Look first at a threonine on one strand of our target, a residue that offers a partner both its side-chain hydroxyl and its backbone for hydrogen bonding. The target is large ribosomal subunit protein uL18 from Spirochaetota, and our binder is a nanobody of 126 residues. Every structure and binding outcome here is computed, and none has been measured.

The target sequence: MDKKKEKLFRRKSKIRSKISGSAEKPRLTVYKSQRYIYAQIINDQDGKTICSAYTGELVSADEKKNTKSFKNIDYAVKLGKLIADKALKNNIQNIVFDRNGKIYHGRIKSLAEAARQNGLKF

The starting nanobody: EVQLLESGGGLVQAGDSLRLSCAASGRSPELYVTGWFRQAPGKEREFVAAIYLVFGNTYYADSVKGRFTISRDNAKNTVYLQMNSLKPEDTAIYYCAAVVDLAQVYVRRPESYAYWGQGTQVTVSS

In silico complex, binder last:
Amino acid sequence: MDKKKEKLFRRKSKIRSKISGSAEKPRLTVYKSQRYIYAQIINDQDGKTICSAYTGELVSADEKKNTKSFKNIDYAVKLGKLIADKALKNNIQNIVFDRNGKIYHGRIKSLAEAARQNGLKF
Amino acid sequence: EVQLLESGGGLVQAGDSLRLSCAASGRSPELYVTGWFRQAPGKEREFVAAIYLVFGNTYYADSVKGRFTISRDNAKNTVYLQMNSLKPEDTAIYYCAAVVDLAQVYVRRPESYAYWGQGTQVTVSS
């Protein structure tokens, strides 16, 4: 195992009692790939994805062809609004936010604040 | 379009360990979840473990919690099931399966999985 990945895993285990989502208060989690940001709202009790979104949904096929990535702060804000809209359409307003051991700033913070402004409580 | 191949099964004694592999190949849509199910003779197929490939979160059947660990190597398109402290009750054909659509996924339900491997036999003698 990569020493960097091993170190992150140990930090996650040490810092928190497990962040877990329920049906009443599911977990919003965020993943940043090389090209996109992904968001998922999940009930961990059942392993059920309630809704999900990624920044690729915000752009046309032409934009995907001409742009290397869609993961800056502006896209993080738009994704926060999108995942919140999808959550509300699924009758989910209360969530627990899981930053996956990342520091709460930058793109993660912008996504979370946009989701709050767009109706999610956490 | 997606082909899943399990490997690593075999005959072992109670208390032994095995590691199963599930390799994904072919012209695939993006895979979002890989799950392991098992079926013992005369029984219905049951959920064992699952991993969300992008997010990394894992889920286990109560009967295997603490003994089995699911993990991934995305560079190899392979998911592993490490099975420790094996019991005769773990004897079954083990199937890996894949989800290609995150909408309304229930990882514990076979109906969420679009692609299935052929299975690999695990036999645990006392």
């Amino acid at each position: 195992m990569d020493k960097k990945k091993e170190k992150l895993f140990r930090r996650k285990s040490k810092i928190r009692s497990k962040i877990s989502g329920s049906a009443e208060k599911p977990r919003l989690t965020v993943y940043k790939s090389q090209r996109y940001i992904y968001a998922q709202i999940i009930n961990d009790q059942d392993g059920k994805t309630i809704c999900s979104a990624y920044t690729g949904e915000l752009v046309s096929a032409d934009e995907k062809k001409n742009t290397k990535s869609f993961k800056n702060i502006d896209y993080a804000v738009k994704l926060g609004k999108l995942i919140a809209d999808k959550a509300l359409k699924n009758n989910i307003q209360n969530i627990v936010f899981d930053r996956n051991g990342k520091i709460y700033h930058g793109r993660i913070k912008s996504l979370a604040e946009a989701a709050r402004q767009n109706g999610l409580k956490f | 379009e997606v082909q899943l191949l399990e490997s690593g099964g075999g005959l072992v004694q109670a208390g032994d360990s095995l590691r199963l592999s599930c390799a994904a190949s072919g012209r695939s849509p993006e895979l979002y979840v890989t799950g392991w199910f098992r079926q013992a003779p005369g029984k219905e197929r049951e959920f064992v473990a699952a991993i969300y490939l992008v997010f990394g979160n894992t889920y286990y059947a109560d009967s295997v919690k603490g003994r089995f660990t699911i993990s991934r190597d995305n560079a190899k398109n392979t998911v592993y099931l490490q099975m420790n402290s094996l019991k005769p009750e773990d004897t079954a054909i083990y199937y890996c399966a894949a989800v290609v659509d995150l909408a309304q996924v229930y990882v514990r339900r076979p109906e969420s999985y679009a692609y299935w491997g052929q299975g690999t036999q695990v036999t645990v003698s006392s």

We number each chain sequentially, without an antibody numbering scheme, so that threonine is Thr49. In the starting model, Val105 and Val107 of the binder's CDR3 loop pair backbone to backbone with target Thr49 and Gly47, while CDR2 lies across the neighbouring strands. Each round makes substitutions in the incumbent, the best binder so far, and is judged against it.

## Round 1: Val54Thr

With Val54Thr, the binder is predicted to hold more loosely than the incumbent. This CDR2 valine rests against target Tyr31 and Tyr38, and the variant has no reliable modelled placement. Threonine is nearly the same shape, so the likely cost is putting a hydroxyl where those rings favor a methyl.

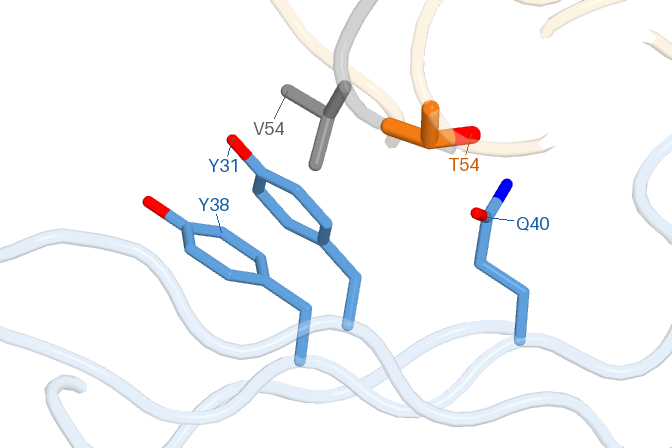
Val54Thr beside target Tyr31, Tyr38 and Gln40, with the old side chain gray, the new one orange and target residues blue. Here and below, any dashes link polar atoms that lie close in one sampled model; the text counts only contacts that most of the models share.

## Round 2: Tyr59His

Predicted affinity for Tyr59His is compromised. Tyr59, in CDR2, lies against target Ile42, Asp44 and Gly47 and hydrogen bonds to Asp44. With histidine, the complex becomes uncertain, perhaps because the smaller ring cannot supply both the packing and the reach.

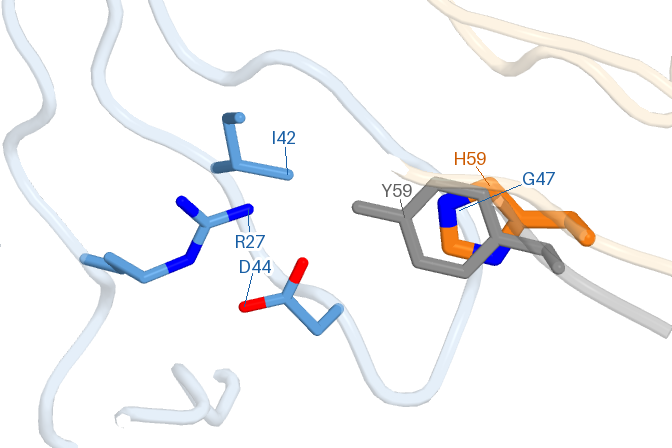
Tyr59His with target Arg27, Ile42, Asp44 and Gly47.

## Round 3: Glu30Gly and Tyr59Arg

If you make Glu30Gly and Tyr59Arg together, modelled binding goes down sharply. Glu30, in CDR1, only grazes target Tyr38. Arginine might look like a partner for target Asp44, but it gives up the tyrosine's ring, and no convincing complex emerges. We cannot divide the blame between the two substitutions.

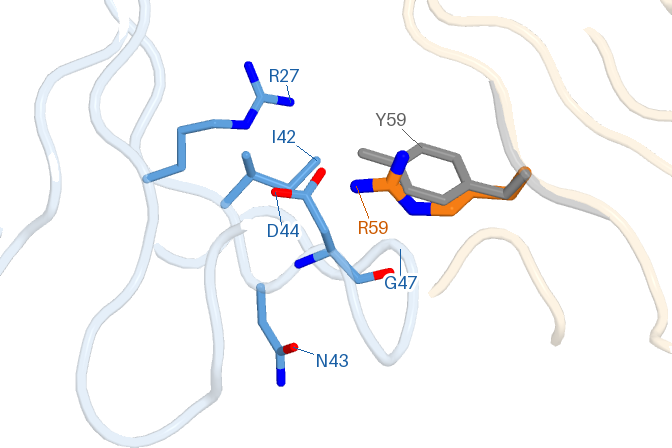
Tyr59Arg, laid onto the earlier design's pose, with target Arg27, Ile42, Asn43, Asp44 and Gly47.

## Round 4: Asn57Lys

Should Asn57Lys be made, recognition of the target is expected to deteriorate severely. This CDR2 asparagine just brushes target Arg27, Gln40, Ile42 and Asp44, and the variant cannot be placed with confidence. Such light contacts explain little, though a long, positive side chain may be unwelcome near Arg27.

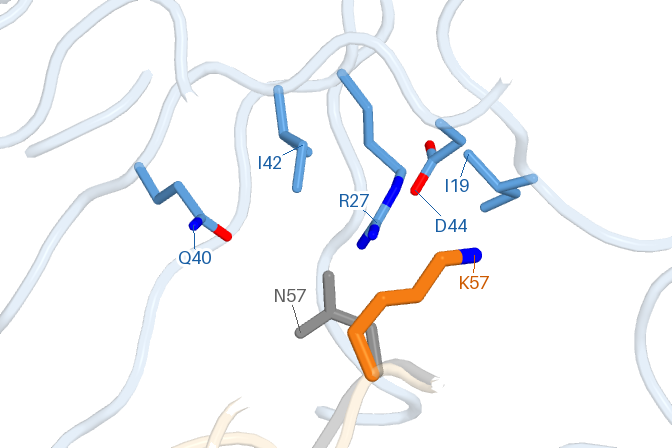
Asn57Lys, overlaid on the earlier design's pose, with target Ile19, Arg27, Gln40, Ile42 and Asp44.

## Round 5: Leu102Met

Leu102Met gives a binder predicted to be tighter than the incumbent. In CDR3, leucine touches target Ser52, whereas methionine also reaches Tyr38 and Ala53. Its longer, flexible chain plausibly follows this surface better. Binder Tyr32 also gains a hydrogen bond to target Gln40, and we carry Met102 forward.

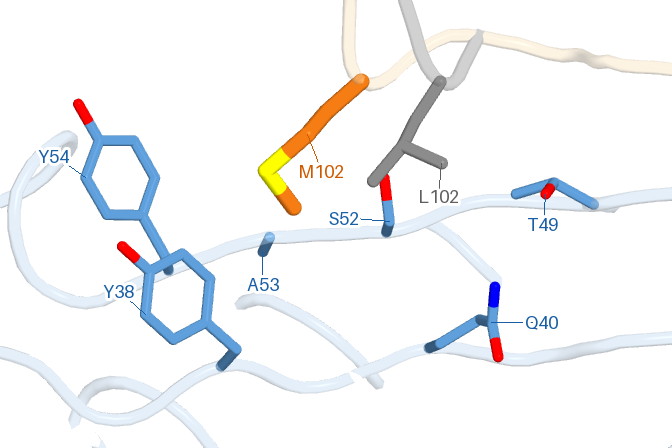
Leu102Met among target Tyr38, Gln40, Thr49, Ser52, Ala53 and Tyr54.

## Round 6: Tyr106Arg

For Tyr106Arg, computed affinity is essentially unaltered. The incumbent's CDR3 tyrosine leans on target Asp46; arginine instead lies against target Lys48, bringing two positive charges close. Packing may offset the repulsion, or the position may simply be tolerant. The incumbent stays.

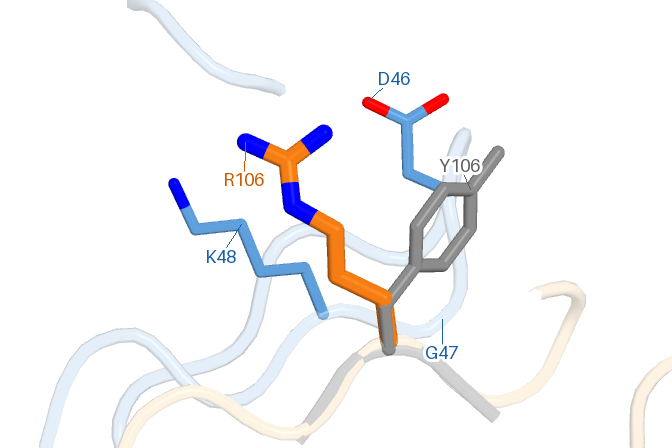
Tyr106Arg beside target Asp46, Gly47 and Lys48.

## Round 7: Tyr32His

Make Tyr32His, and predicted binding goes down. From CDR1, Tyr32 hydrogen bonds to target Gln40 and Thr49. Histidine keeps no lasting contact, probably because it falls short of them. Binder Tyr52 also loses its hydrogen bond to the target's Thr49 backbone.

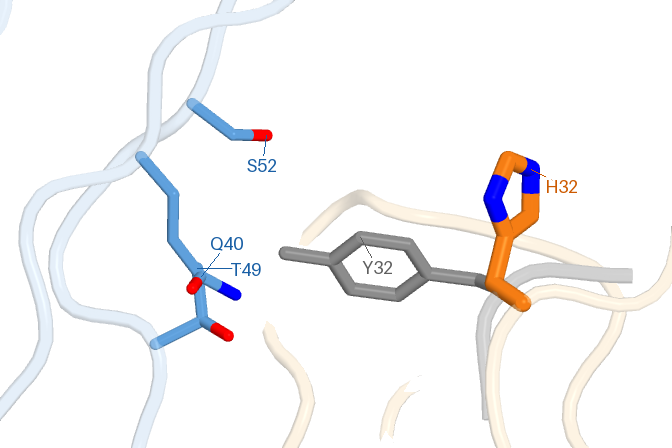
Tyr32His with target Gln40, Thr49 and Ser52.

## Round 8: Tyr32Pro

Should we make Tyr32Pro, modelled recognition deteriorates greatly. Proline cannot replace the tyrosine's hydrogen bonds to target Gln40 and Thr49, and its constrained backbone may reshape CDR1. That remains a guess, since the variant has no dependable bound structure.

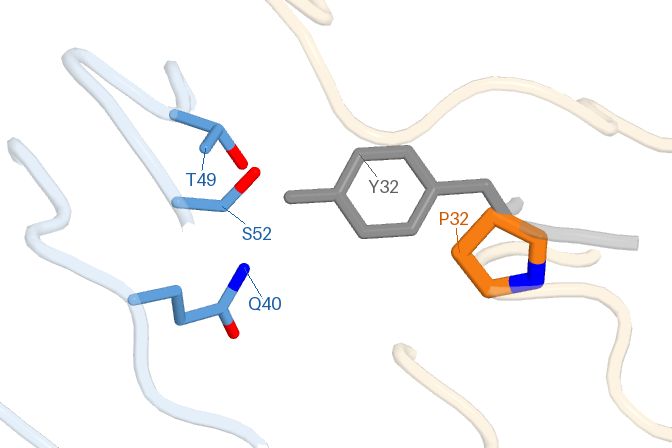
Tyr32Pro with target Gln40, Thr49 and Ser52.

## Round 9: Tyr59Phe

Tyr59Phe is predicted to leave the binder looser than the incumbent. Phenylalanine preserves the packing against target Ile42, Asp44 and Gly47, but the hydrogen bond to Asp44 goes, as does the one from binder Tyr52 to the target's Thr49 backbone. Only a hydroxyl has been removed, which suggests that the ring alone is not enough.

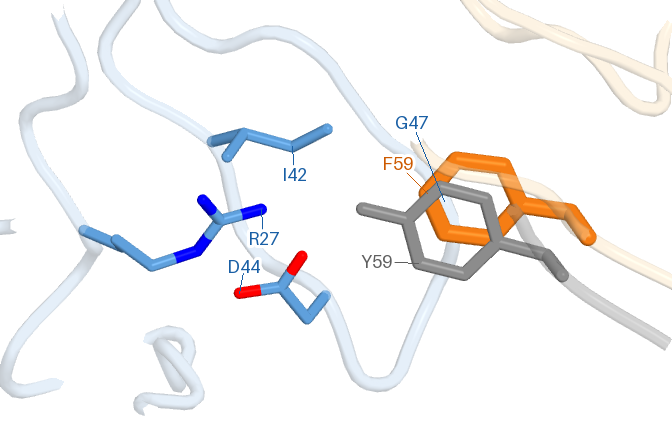
Tyr59Phe beside target Arg27, Ile42, Asp44 and Gly47.

## Round 10: Glu30Tyr and Phe55Met

With Glu30Tyr and Phe55Met, predicted affinity is badly compromised. Glu30 has no stable contact, while Phe55, in CDR2, nestles among target Thr29, Tyr31, Tyr38, Ala39 and Gln40. The variant's placement is uncertain. Losing that broad ring is the natural suspect, but this round does not isolate it.

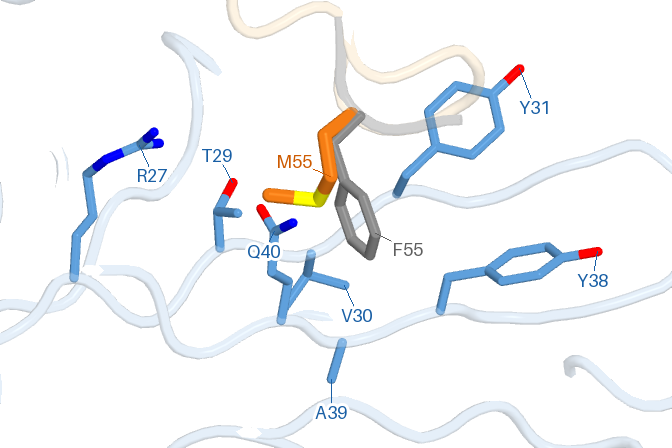
Phe55Met, laid onto the earlier design's pose, with target Arg27, Thr29, Val30, Tyr31, Tyr38, Ala39 and Gln40.

## Round 11: Ala103Gly

If you make Ala103Gly, computed binding goes up. This CDR3 alanine only skims target Thr49 and Ser52, whereas glycine makes a backbone hydrogen bond to Ser52. Removing the methyl probably lets the loop turn or settle closer. Meanwhile, binder Tyr106 leaves target Asp46 and gains a hydrogen bond to Lys48. Gly103 joins Met102 in the incumbent.

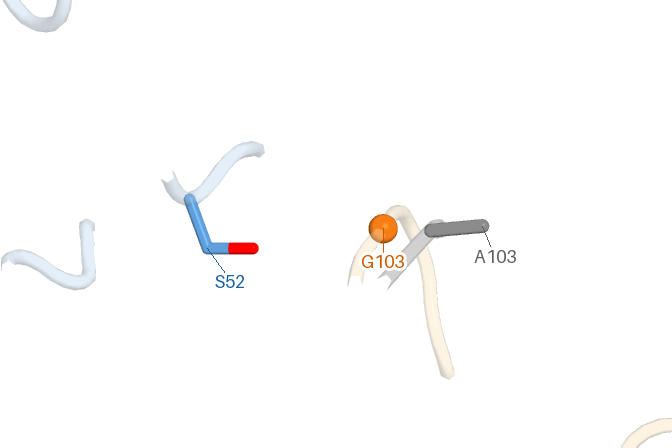
Ala103Gly beside target Ser52.

## Round 12: Gly103Asn

Should Gly103Asn be made, recognition is expected to deteriorate steeply. The bond to target Ser52 disappears, and asparagine finds no steady partner. Binder Met102 comes off target Tyr38, binder Tyr52 shifts its packing from target Thr49 to Gln40, and binder Tyr106 returns to target Asp46. Taken with alanine, this suggests that a side chain here disturbs the loop's fit.

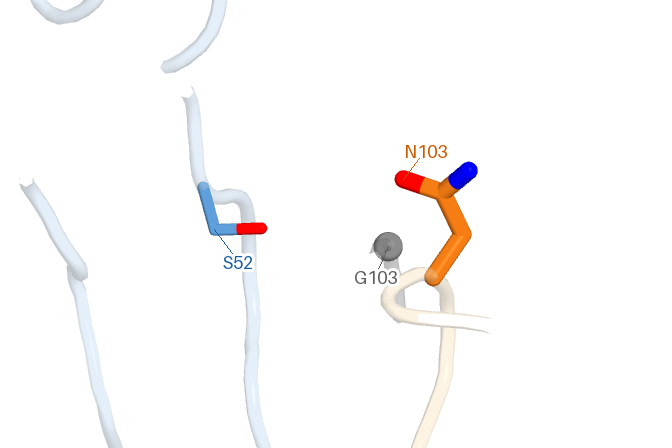
Gly103Asn beside target Ser52.

## Round 13: Gln104Glu

With Gln104Glu, the prediction is a looser binder than the incumbent. Gln104, in CDR3, hydrogen bonds to the target's Ile50 backbone and to Asn90 on a helix. Glutamate trades these for packing and a salt bridge with target Lys48, while binder Tyr52 picks up contact with target Gln40. Glutamate lacks the amide's hydrogen bond donor, and the new charge pair apparently fails to compensate.

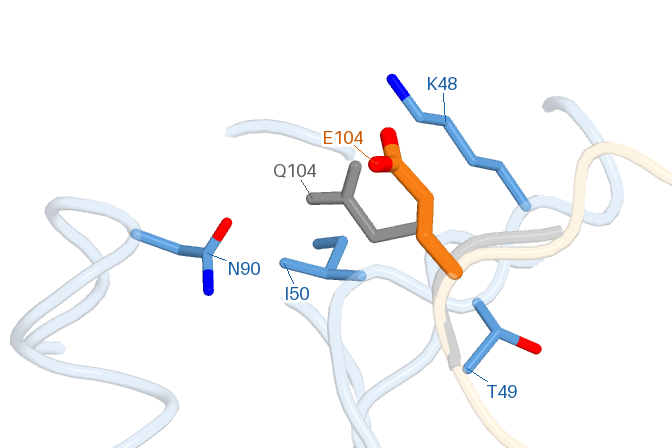
Gln104Glu with target Lys48, Thr49, Ile50 and Asn90.

## Round 14: Pro29Ser and Gln104Gly

For Pro29Ser with Gln104Gly, modelled affinity is heavily compromised. Binder position 29, in CDR1, has no regular contact either way. Glycine gives up the bonds to target Ile50 and Asn90 and scarcely reaches Thr49. Binder Tyr32 loses its hydrogen bond to that threonine, and Tyr52 its packing there. Binder Tyr106 exchanges its bond to target Lys48 for contact with Asp46, and binder Met102 gains a backbone bond to target Ser52. The missing glutamine may drive this rearrangement, but so may the missing proline.

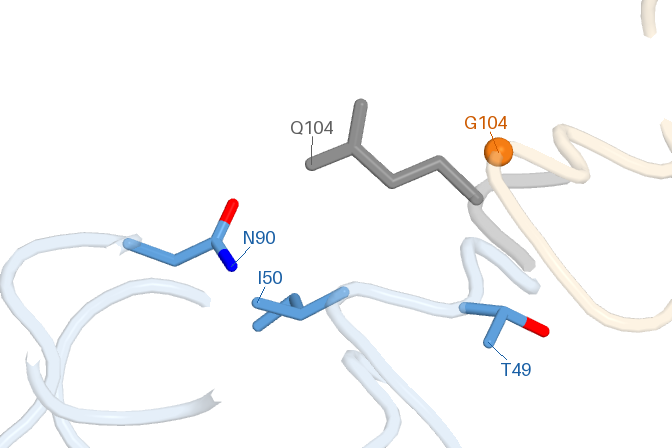
Gln104Gly with target Thr49, Ile50 and Asn90.

## Round 15: Val54Ile and Tyr106Val

Make Val54Ile and Tyr106Val together, and predicted binding goes up. Isoleucine meets the same target rings as valine, Tyr31 and Tyr38, perhaps filling the space more fully. Val106 still rests against target Lys48, though without the tyrosine's hydrogen bond. The contacts do not clearly explain the gain, and neither substitution can claim it alone. Both go forward.

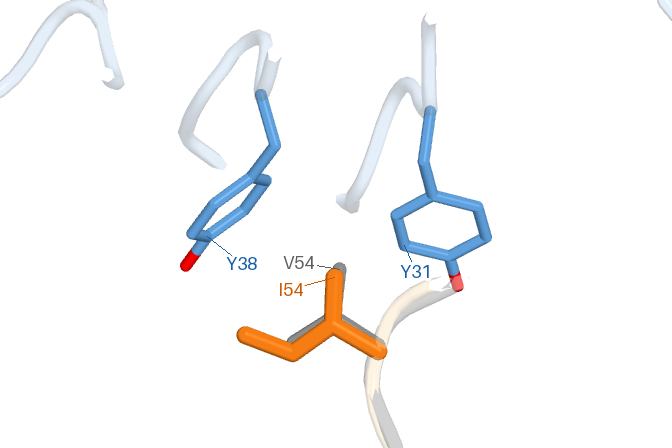
Val54Ile against target Tyr31 and Tyr38.

## Round 16: Tyr52Asp

Should we make Tyr52Asp, computed recognition deteriorates drastically. This CDR2 tyrosine covers target Ile42 and Thr49, hydrogen bonding to the Thr49 side chain and the Gly47 and Thr49 backbones. Aspartate manages only a bond to target Gln40. Binder Tyr59 also loses its bond and packing with target Asp44, although binder Asn57 gains a bond to target Arg27. A short, charged side chain seems unable to span this surface.

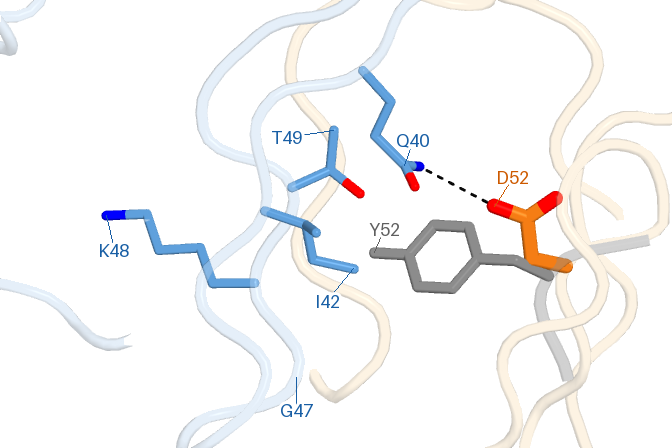
Tyr52Asp among target Gln40, Ile42, Gly47, Lys48 and Thr49.

## Round 17: Asp101Gly

Asp101Gly is predicted to bind about on par with the incumbent. Neither residue at this CDR3 position keeps in touch with the target, which fits the lack of effect. We retain Asp101.

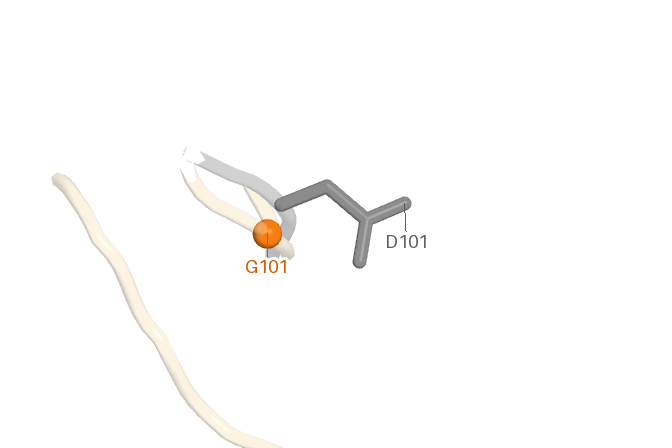
Asp101Gly, with no target residue close enough to be drawn.

## Round 18: Gln104Leu

Expected affinity for Gln104Leu is compromised. Leucine settles against target Lys48, but its side chain cannot hydrogen bond to Ile50 or Asn90. Similar bulk appears to be no substitute for the amide, and we keep Gln104.

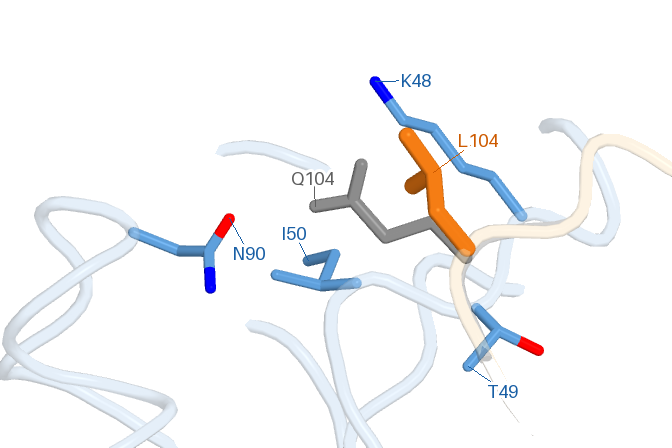
Gln104Leu with target Lys48, Thr49, Ile50 and Asn90.

## What the target asks of a binder

Our best design is the one from round 15, carrying Val54Ile, Leu102Met, Ala103Gly and Tyr106Val. It is predicted to bind far better than the start, with a confidently modelled interface.

Its sequence: EVQLLESGGGLVQAGDSLRLSCAASGRSPELYVTGWFRQAPGKEREFVAAIYLIFGNTYYADSVKGRFTISRDNAKNTVYLQMNSLKPEDTAIYYCAAVVDMGQVVVRRPESYAYWGQGTQVTVSS

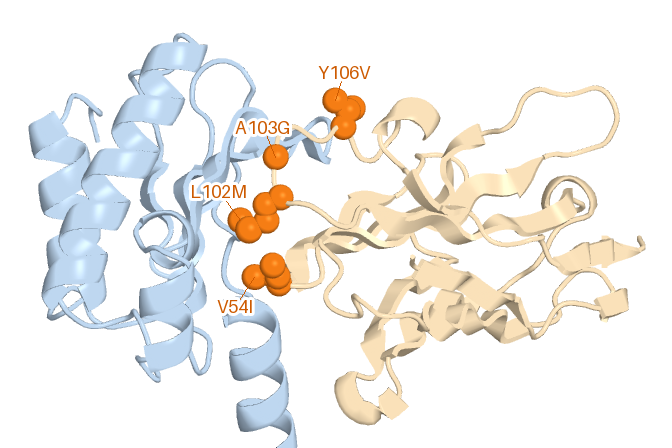
The final complex, with the target pale blue, the binder pale orange and side chains that differ from the start as orange spheres.

The predictions favor tyrosines at binder positions 32, 52 and 59, combining ring packing with hydrogen bonds to target Gln40, Asp44, Gly47 and Thr49. Against target Tyr31 and Tyr38, they favor a branched, nonpolar residue at binder position 54 and probably phenylalanine at 55, although that ring is never tested alone.

In CDR3, they favor methionine at 102 to reach target Tyr38 and Ala53, glycine at 103 to offer its backbone to target Ser52, and glutamine at 104 to bridge target Ile50 and Asn90. Binder Val105 and Val107, never varied, supply the backbone pairing, while positions 101 and 106 look more forgiving.

What the predictions discourage is replacing those three tyrosines, putting threonine at 54 or lysine at 57, adding a side chain at 103, or trading the amide at 104 for a charge or for plain hydrocarbon.